# Antibody replacements against a bacterial UPF0033 protein

The surface this antibody Fv covers on a bacterial UPF0033 domain-containing protein has three parts: a glycine-containing loop near the N-terminus, the proline-rich start of a helix, and an acidic turn between two strands.

Target: MADITIDVCGEVCPVPVMKTDEALSTMKTGQTLEVIVDYPPSKENVQRLATFRGNKIVEVKEEGEIIKILIEKA

Starting antibody: VH: QVQLVQSGAEVKKPGASVKVSCKAFGYTLVRARIHWVRQAPGQGLEWVGWINELNGKTRYAQKFQGRVTMTRDTSISTAYMELSRLRSDDTAVYYCARQILRSKKPKISWGQGTMVTVSS VL: DIQMTQSPSSVSASVGDRVTIACQASQYIDNYLNWYQQRPGKAPQLLIYKASNLASGVPSRFSGSGSGTDFTLTINSLQPEDFATYYCQQRYGFPETFGGGTKLEIK

Here is the predicted structure of the unmutated complex.
């Protein structure tokens, strides 16, 4: 279970990345964030943003059109 | 099995609006998108947009932005597409397609199509 | 917008033939490419998703391949019910766009 979940389905660039960055900025080390997207470029862009900020990508799951990205705050 | 039944054919004059309905039978409220796709006579398929069935969020192709409105009424399992300021090149068959988002394999059900004719 | 170019626009073939249909994207779409079959007077039906995966109920004589920008649909040993129009669709970028279609006709 993630500590925080953001659902950015229906959003396109740059909103999924912006919302992810915003959520991570409020989190403490060790907390987890689940980002839910349905726009394929966001799959890579959210991960790129998160790792650029030094966070860990724990898991990426695809289920049909839904992509769930689990991030652990560094 | 979800079955989608669309409203009947429409004949409109330029400048008018049309509202096409798409009713689901065998419907279960899940995370799904209702897509709208049109096909002009003798032409290919063109994506118009989608509506998220649960939260009502919409995305429209740029060429339709400002002229199309997609809505849904979950109490009667019906989605709607309204297109305003009609012109002759809007003449097409309009399809709805329901895609369940959380399936390992995509499940897409299509309506039978609604012919919209715009003539002066 | 991502433009999808299909070739050929039509093809004549006989029952039992092998047919390939090409689809090219104007920019990178990874494997987010669907194929649809549309019989005359009917709605389209999903045939292949994510470039190479058969949709439920689709016979194994259909196959898809490719990634990036170049994709193919192959039909081995054509059957009478395969004579239809085939469309590719990218679902990577916004808006989602279709190819112009390939009409497969009986020879």
């Amino acid at each position: 279970m993630a500590d925080i979940t953001i659902d950015v389905c229906g959003e396109v660039c740059p909103v999924p990345v912006m919302k992810t960055d915003e959520a991570l900025s409020t989190m403490k080390t060790g907390q987890t964030l689940e980002v839910i997207v349905d726009y394929p470029p966001s799959k890579e862009n959210v991960q790129r943003l998160a790792t650029f900020r030094g966070n860990k990508i724990v898991e990426v799951k695809e289920e049909g059109e839904i992509i769930k990205i689990l991030i652990e705050k560094a | 099995q979800v079955q989608l039944v669309q409203s009947g054919a429409e004949v409109k004059k330029p400048g008018a609006s049309v509202k096409v309905s798409c009713k689901a039978f065998g419907y279960t409220l899940v995370r799904a998108r209702i897509h709208w796709v049109r096909q002009a006579p003798g032409q290919g398929l063109e994506w118009v947009g989608w509506i998220n069935e649960l939260n009502g969020k919409t995305r429209y192709a740029q060429k339709f932005q400002g002229r199309v409105t997609m809505t849904r009424d979950t109490s009667i399992s019906t989605a709607y597409m309204e297109l305003s300021r009609l012109r002759s090149d809007d003449t097409a068959v309009y399809y709805c397609a329901r895609q369940i988002l959380r399936s390992k394999k995509p499940k897409i059900s299509w309506g039978q199509g609604t012919m919209v004719t715009v003539s002066s | 917008d991502i433009q999808m170019t299909q070739s050929p626009s039509s093809v004549s073939a006989s029952v039992g033939d092998r047919v390939t249909i090409a689809c090219q994207a104007s920019q990178y779409i990874d494997n987010y490419l669907n194929w649809y079959q549309q019989r005359p007077g009917k709605a389209p039906q999903l045939l292949i998703y994510k470039a190479s995966n058969l949709a439920s109920g689709v016979p194994s004589r259909f196959s898809g391949s490719g990634s990036g920008t170049d994709f193919t649909l192959t039909i081995n040993s054509l059957q009478p019910e395969d004579f239809a129009t085939y469309y590719c669709q990218q679902r990577y970028g916004f808006p989602e766009t279709f190819g112009g279609g390939t009409k497969l006709e009986i020879k």

All structures and effects on binding here are computed, not measured. Numbering is sequential along each chain. Each trial is compared with the parent sequence, the best design so far.

## Trial 1

What does heavy-chain Arg31His + light-chain Phe94Val do, given that the arginine pairs with target Asp7 and the phenylalanine rests on target Val12?

The variant scores level with the parent sequence, which is kept. His31 finds no steady partner and Val94 meets target Tyr39. Heavy-chain Arg102 takes over the Asp7 salt bridge, perhaps compensating.

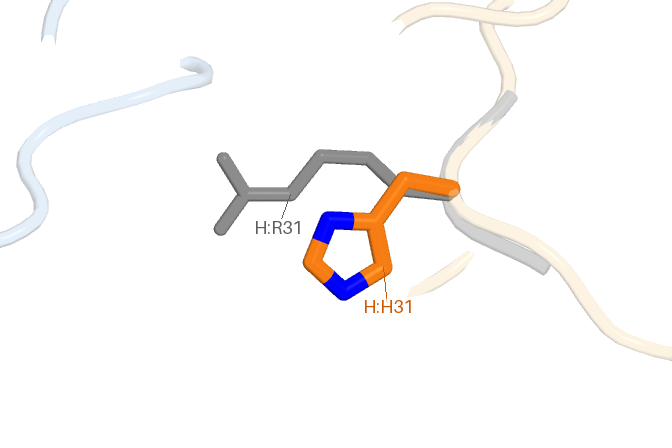
Heavy-chain Arg31His, with the old binder overlaid on the new pose, shows the old side chain in gray and the new in orange; target residues, blue elsewhere, are too distant to draw. In every panel, a dashed line is a polar contact in that particular model; only those that persist from model to model count as bonds in the text.

## Trial 2

Heavy-chain Lys57 lies against target Gly10 and pairs with target Glu11. How does Lys57His fare?

Predicted affinity is essentially unchanged, so lysine stays. Histidine only grazes target Cys9, and heavy-chain Arg59 also loses its Glu11 salt bridge, suggesting these charge pairs contribute little.

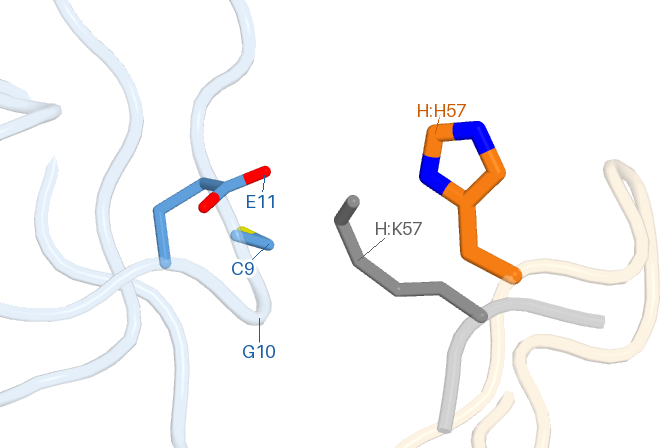
Heavy-chain Lys57His beside target Cys9, Gly10 and Glu11.

## Trial 3

Heavy-chain Leu101 contacts target Glu65 and Ile66, bonding backbone to backbone with the former, while light-chain Gly93 brushes target Tyr39. What follows from Leu101Ile + Gly93Ser?

The pair scores about the same and is set aside. Ile101 keeps only Ile66, and heavy-chain Ser103 loses its backbone bond to target Gly64. Closer contact between Ser93 and Tyr39 may offset this.

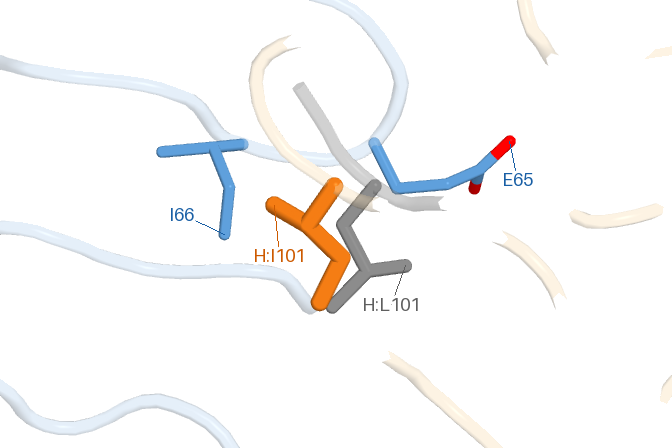
Heavy-chain Leu101Ile beside target Glu65 and Ile66.

## Trial 4

What happens with light-chain Phe94Tyr, where CDR-L3 meets target Val12?

This replacement is expected to enhance affinity and enters the parent sequence. Tyrosine touches both target Val12 and Tyr39, probably seating the loop more fully. Light-chain Asp30 also gains a salt bridge to target Lys43.

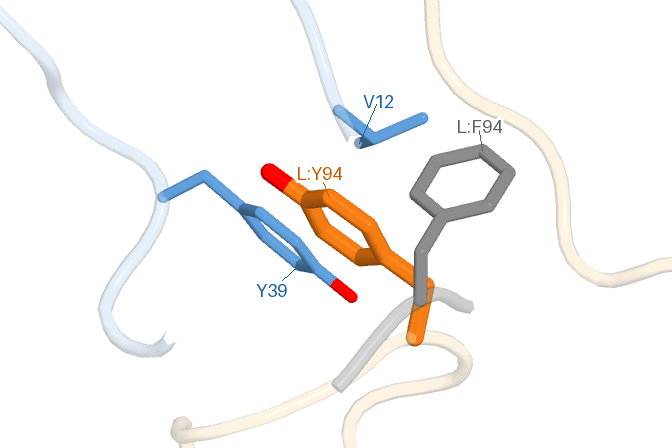
Light-chain Phe94Tyr beside target Val12 and Tyr39.

## Trial 5

Heavy-chain Gln99 hydrogen-bonds to target Glu65; light-chain Tyr32 covers target Pro40 and hydrogen-bonds to target Lys43 and Glu62. How does Gln99Tyr + Tyr32Met compare?

It scores far below the parent sequence. Tyr99 still touches Glu65 and Met32 touches Pro40, but those hydrogen bonds disappear. Losing the light-chain tyrosine or adding bulk to CDR-H3 could each be responsible.

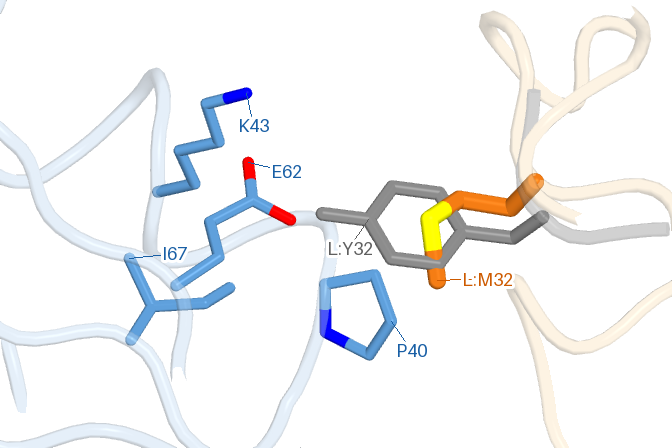
Light-chain Tyr32Met among target Pro40, Lys43, Glu62 and Ile67.

## Trial 6

Heavy-chain Arg33 pairs with target Asp38, and light-chain Tyr32 bonds to target Lys43 and Glu62. What does Arg33Glu + Tyr32Phe do?

The combination is expected to reduce affinity sharply. No reliable binding arrangement emerges, so explanations are tentative: glutamate may repel Asp38, and phenylalanine lacks the hydrogen-bonding hydroxyl.

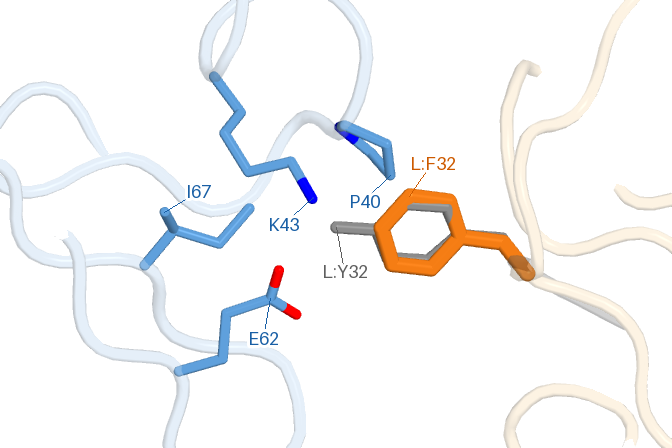
Light-chain Tyr32Phe, overlaid on the earlier pose, near target Pro40, Lys43, Glu62 and Ile67.

## Trial 7

What about light-chain Tyr32Leu + Tyr94Leu, replacing one ring at target Pro40 and another at target Val12 and Tyr39?

This variant scores far below the parent sequence. Leu32 reaches Pro40 but cannot hydrogen-bond through its side chain, and Leu94 only skims its partners. Leucine probably lacks the reach of tyrosine at one or both sites.

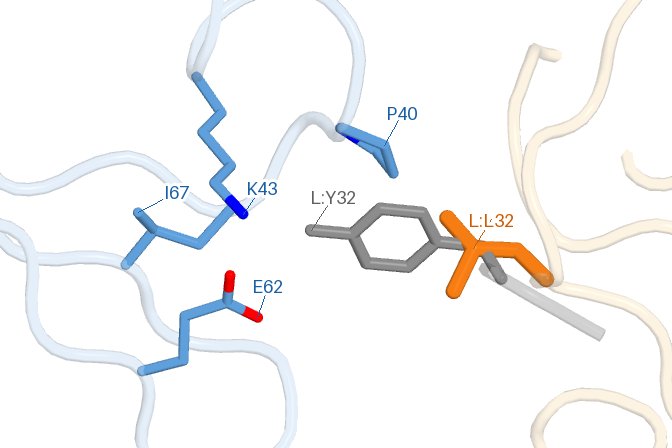
Light-chain Tyr32Leu among target Pro40, Lys43, Glu62 and Ile67.

## Trial 8

Light-chain Arg91 currently makes only glancing contact with target Pro40 and Glu65. What is the effect of Arg91Tyr?

Little change in affinity is expected, and arginine stays. Tyrosine just brushes Pro40. Heavy-chain Gln99 releases Glu65 while heavy-chain Arg102 gains a backbone hydrogen bond to it, possibly an even exchange.

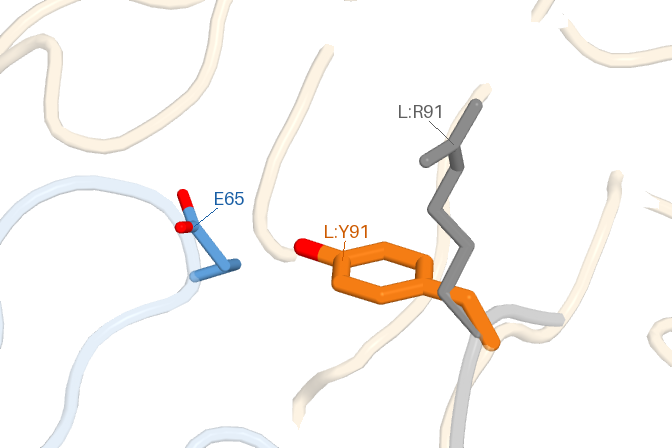
Light-chain Arg91Tyr beside target Glu65.

## Trial 9

Heavy-chain Lys57 contacts target Gly10 and Glu11; light-chain Asp30 pairs with target Lys43, close to the like-charged target Glu44. Where does Lys57Ile + Asp30Tyr land?

It scores below the parent sequence. Ile57 scarcely reaches Gly10, and Tyr30 leans on Glu44 with no salt bridge. The new packing apparently fails to repay the loss of polar groups, though neither replacement is isolated.

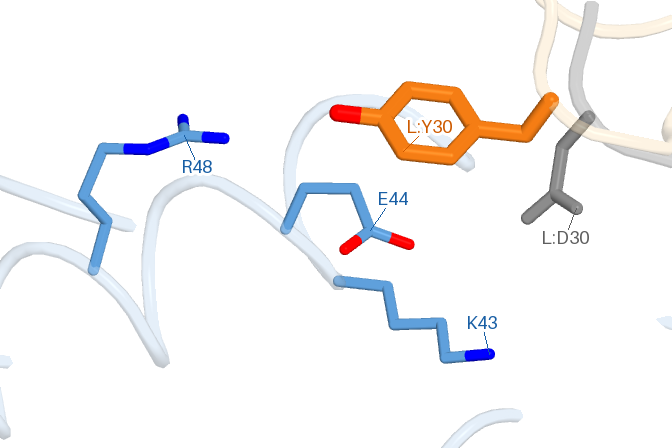
Light-chain Asp30Tyr beside target Lys43, Glu44 and Arg48.

## Trial 10

Light-chain Tyr92 lies across target Pro40 and Pro41. How does Tyr92Leu perform?

On its own, it is expected to reduce affinity greatly. Leucine still touches both prolines, but light-chain Asp30 and Tyr32 lose their links to target Lys43 and Glu62, respectively. Aromatic rings stack well against proline, and this one may also position the neighboring loop.

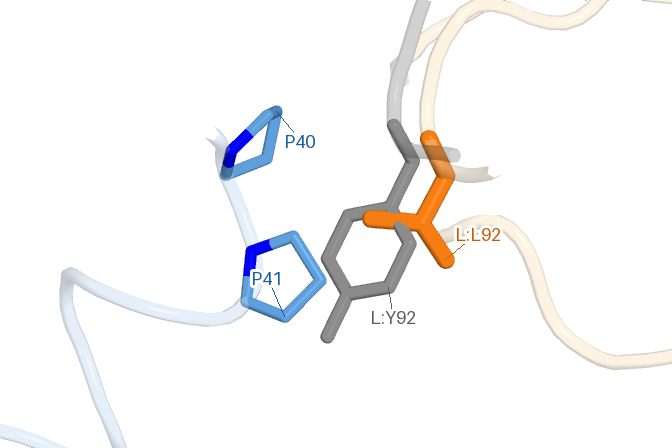
Light-chain Tyr92Leu against target Pro40 and Pro41.

## Trial 11

What results from heavy-chain Lys57Leu + light-chain Arg91Tyr, changing the lysine at target Gly10 and Glu11 and the arginine near target Pro40 and Glu65?

Together they score below the parent sequence. Leu57 keeps only Gly10, Tyr91 grazes Pro40, and heavy-chain Leu101 loses its backbone bond to Glu65. Since Arg91Tyr alone is neutral, leucine is the likelier cause, suggesting heavy-chain position 57 prefers a polar residue.

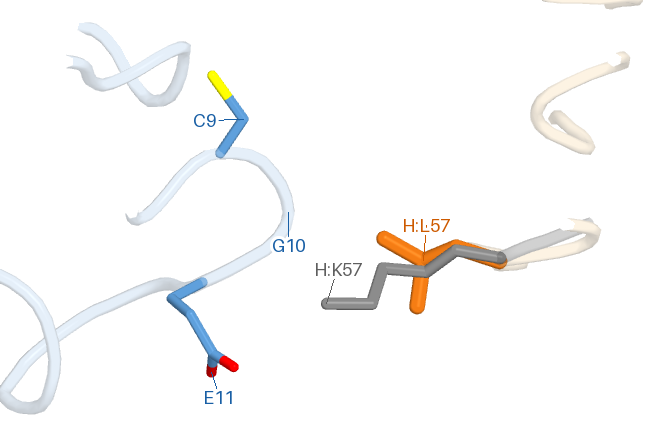
Heavy-chain Lys57Leu beside target Cys9, Gly10 and Glu11.

## Trial 12

Light-chain Asp30 pairs with target Lys43, and light-chain Tyr92 covers target Pro40 and Pro41. What does Asp30Arg + Tyr92Leu bring?

The variant scores far below the parent sequence and cannot be placed reliably on the target. Tyr92Leu could explain this alone, and arginine may add repulsion from Lys43.

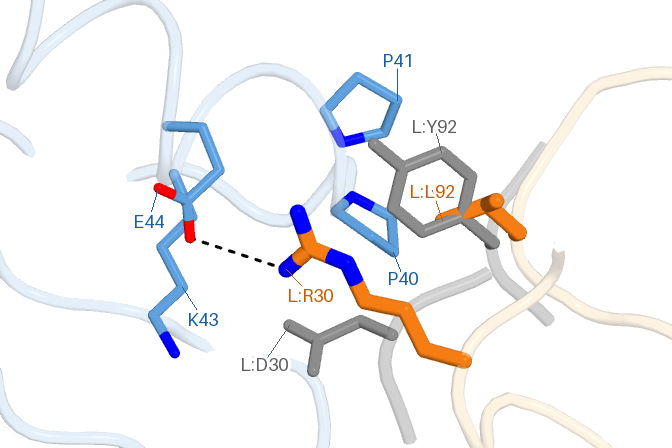
Light-chain Asp30Arg + Tyr92Leu near target Pro40, Pro41, Lys43 and Glu44.

## Trial 13

How does heavy-chain Arg33Tyr + Lys57Gln fare, replacing the salt-bridge partners of target Asp38 and Glu11?

It scores above the parent sequence and takes its place. Tyr33 packs against and hydrogen-bonds to Asp38, and both new residues bond to the backbone of target Gly10, which heavy-chain Trp50 also touches. Glycine leaves its backbone accessible, which plausibly suits these neutral hydrogen-bonding side chains.

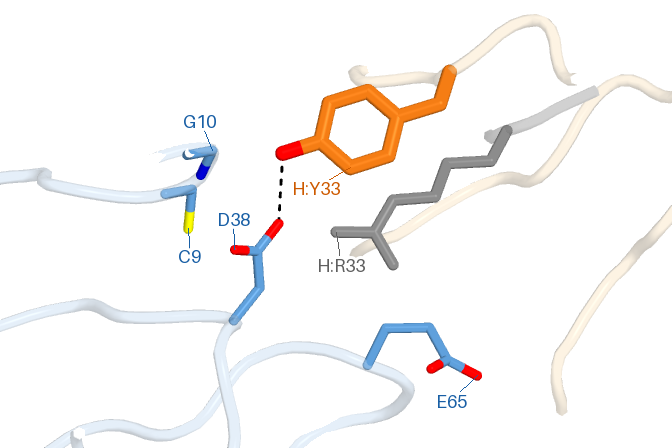
Heavy-chain Arg33Tyr among target Cys9, Gly10, Asp38 and Glu65.

## Trial 14

Heavy-chain Arg102 pairs with target Glu63, touches target Ile66 and sits near target Lys68; light-chain Gly93 skims target Tyr39. What comes of Arg102Glu + Gly93Val?

The pair is expected to enhance affinity and is carried forward. Glu102 retains Ile66, and Val93 settles against Tyr39. Relieved repulsion from Lys68, added packing, or both may outweigh the lost links to target Glu63 and Lys43.

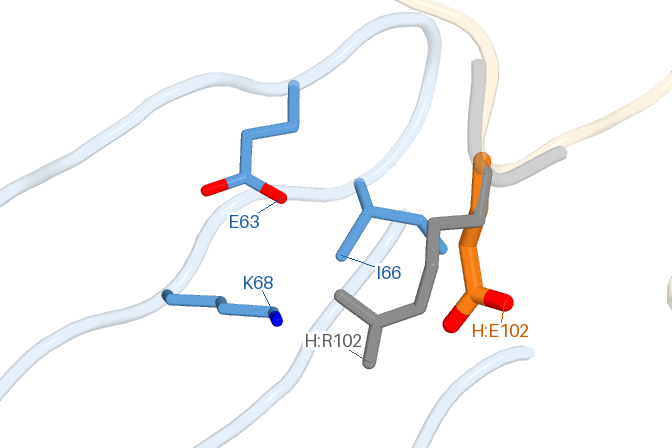
Heavy-chain Arg102Glu beside target Glu63, Ile66 and Lys68.

## Trial 15

In the heavy chain, Tyr33 bonds to target Gly10 and Asp38, and Glu102 rests on target Ile66. How does Tyr33Arg + Glu102Ser compare?

This combination is expected to reduce affinity. Arg33 regains the Asp38 salt bridge, but both it and heavy-chain Trp50 lose Gly10, while Ser102 hardly reaches the target. Thinner contact at either site could account for the drop.

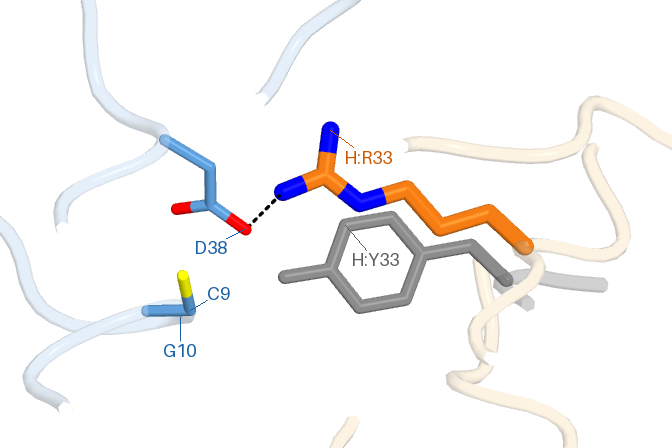
Heavy-chain Tyr33Arg beside target Cys9, Gly10 and Asp38.

## Trial 16

Heavy-chain Leu29 has no steady target contact, whereas heavy-chain Gln99 touches and hydrogen-bonds to target Glu65. What does Leu29Lys + Gln99Ile do?

It scores above the parent sequence and is adopted. Lys29 has no steady partner either, and Ile99 touches Glu65 without the hydrogen bond. These local contacts do not explain the gain, although light-chain Asp30 and Tyr32 both reconnect with target Lys43.

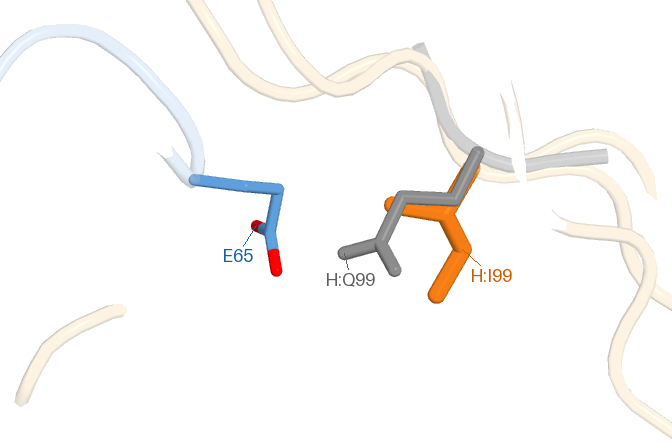
Heavy-chain Gln99Ile beside target Glu65.

## What this target wants

The best design, from trial 16, scores far above the start and has a confidently predicted interface. It carries heavy-chain Leu29Lys + Arg33Tyr + Lys57Gln + Gln99Ile + Arg102Glu and light-chain Gly93Val + Phe94Tyr.

Its sequence: VH: QVQLVQSGAEVKKPGASVKVSCKAFGYTKVRAYIHWVRQAPGQGLEWVGWINELNGQTRYAQKFQGRVTMTRDTSISTAYMELSRLRSDDTAVYYCARIILESKKPKISWGQGTMVTVSS VL: DIQMTQSPSSVSASVGDRVTIACQASQYIDNYLNWYQQRPGKAPQLLIYKASNLASGVPSRFSGSGSGTDFTLTINSLQPEDFATYYCQQRYVYPETFGGGTKLEIK

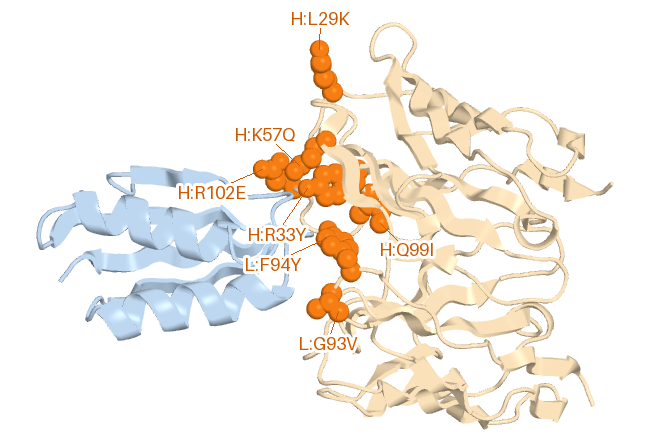
The final complex, with the target pale blue, the antibody pale orange and side chains that differ from the start as orange spheres.

Around the target helix, the predictions favor light-chain tyrosines: Tyr92 on target Pro40 and Pro41, Tyr94 on target Val12 and Tyr39, and Tyr32 reaching target Pro40, Lys43 and Glu62. Single replacements support the first two, while the preferences that follow, like that for Tyr32, rest on paired ones. Nearby, they favor acidic light-chain Asp30 and a compact hydrophobic residue at light-chain position 93.

At target Gly10 and Asp38, the predictions prefer neutral hydrogen-bonding partners, heavy-chain Tyr33 and Gln57. At the acidic turn, they favor heavy-chain Ile99 packing against target Glu65 and heavy-chain Glu102 against target Ile66, with the CDR-H3 backbone supplying hydrogen bonds.

The predictions argue against aliphatic substitutes for the three light-chain tyrosines or at heavy-chain position 57, and probably against like charges facing target Asp38 or Lys43.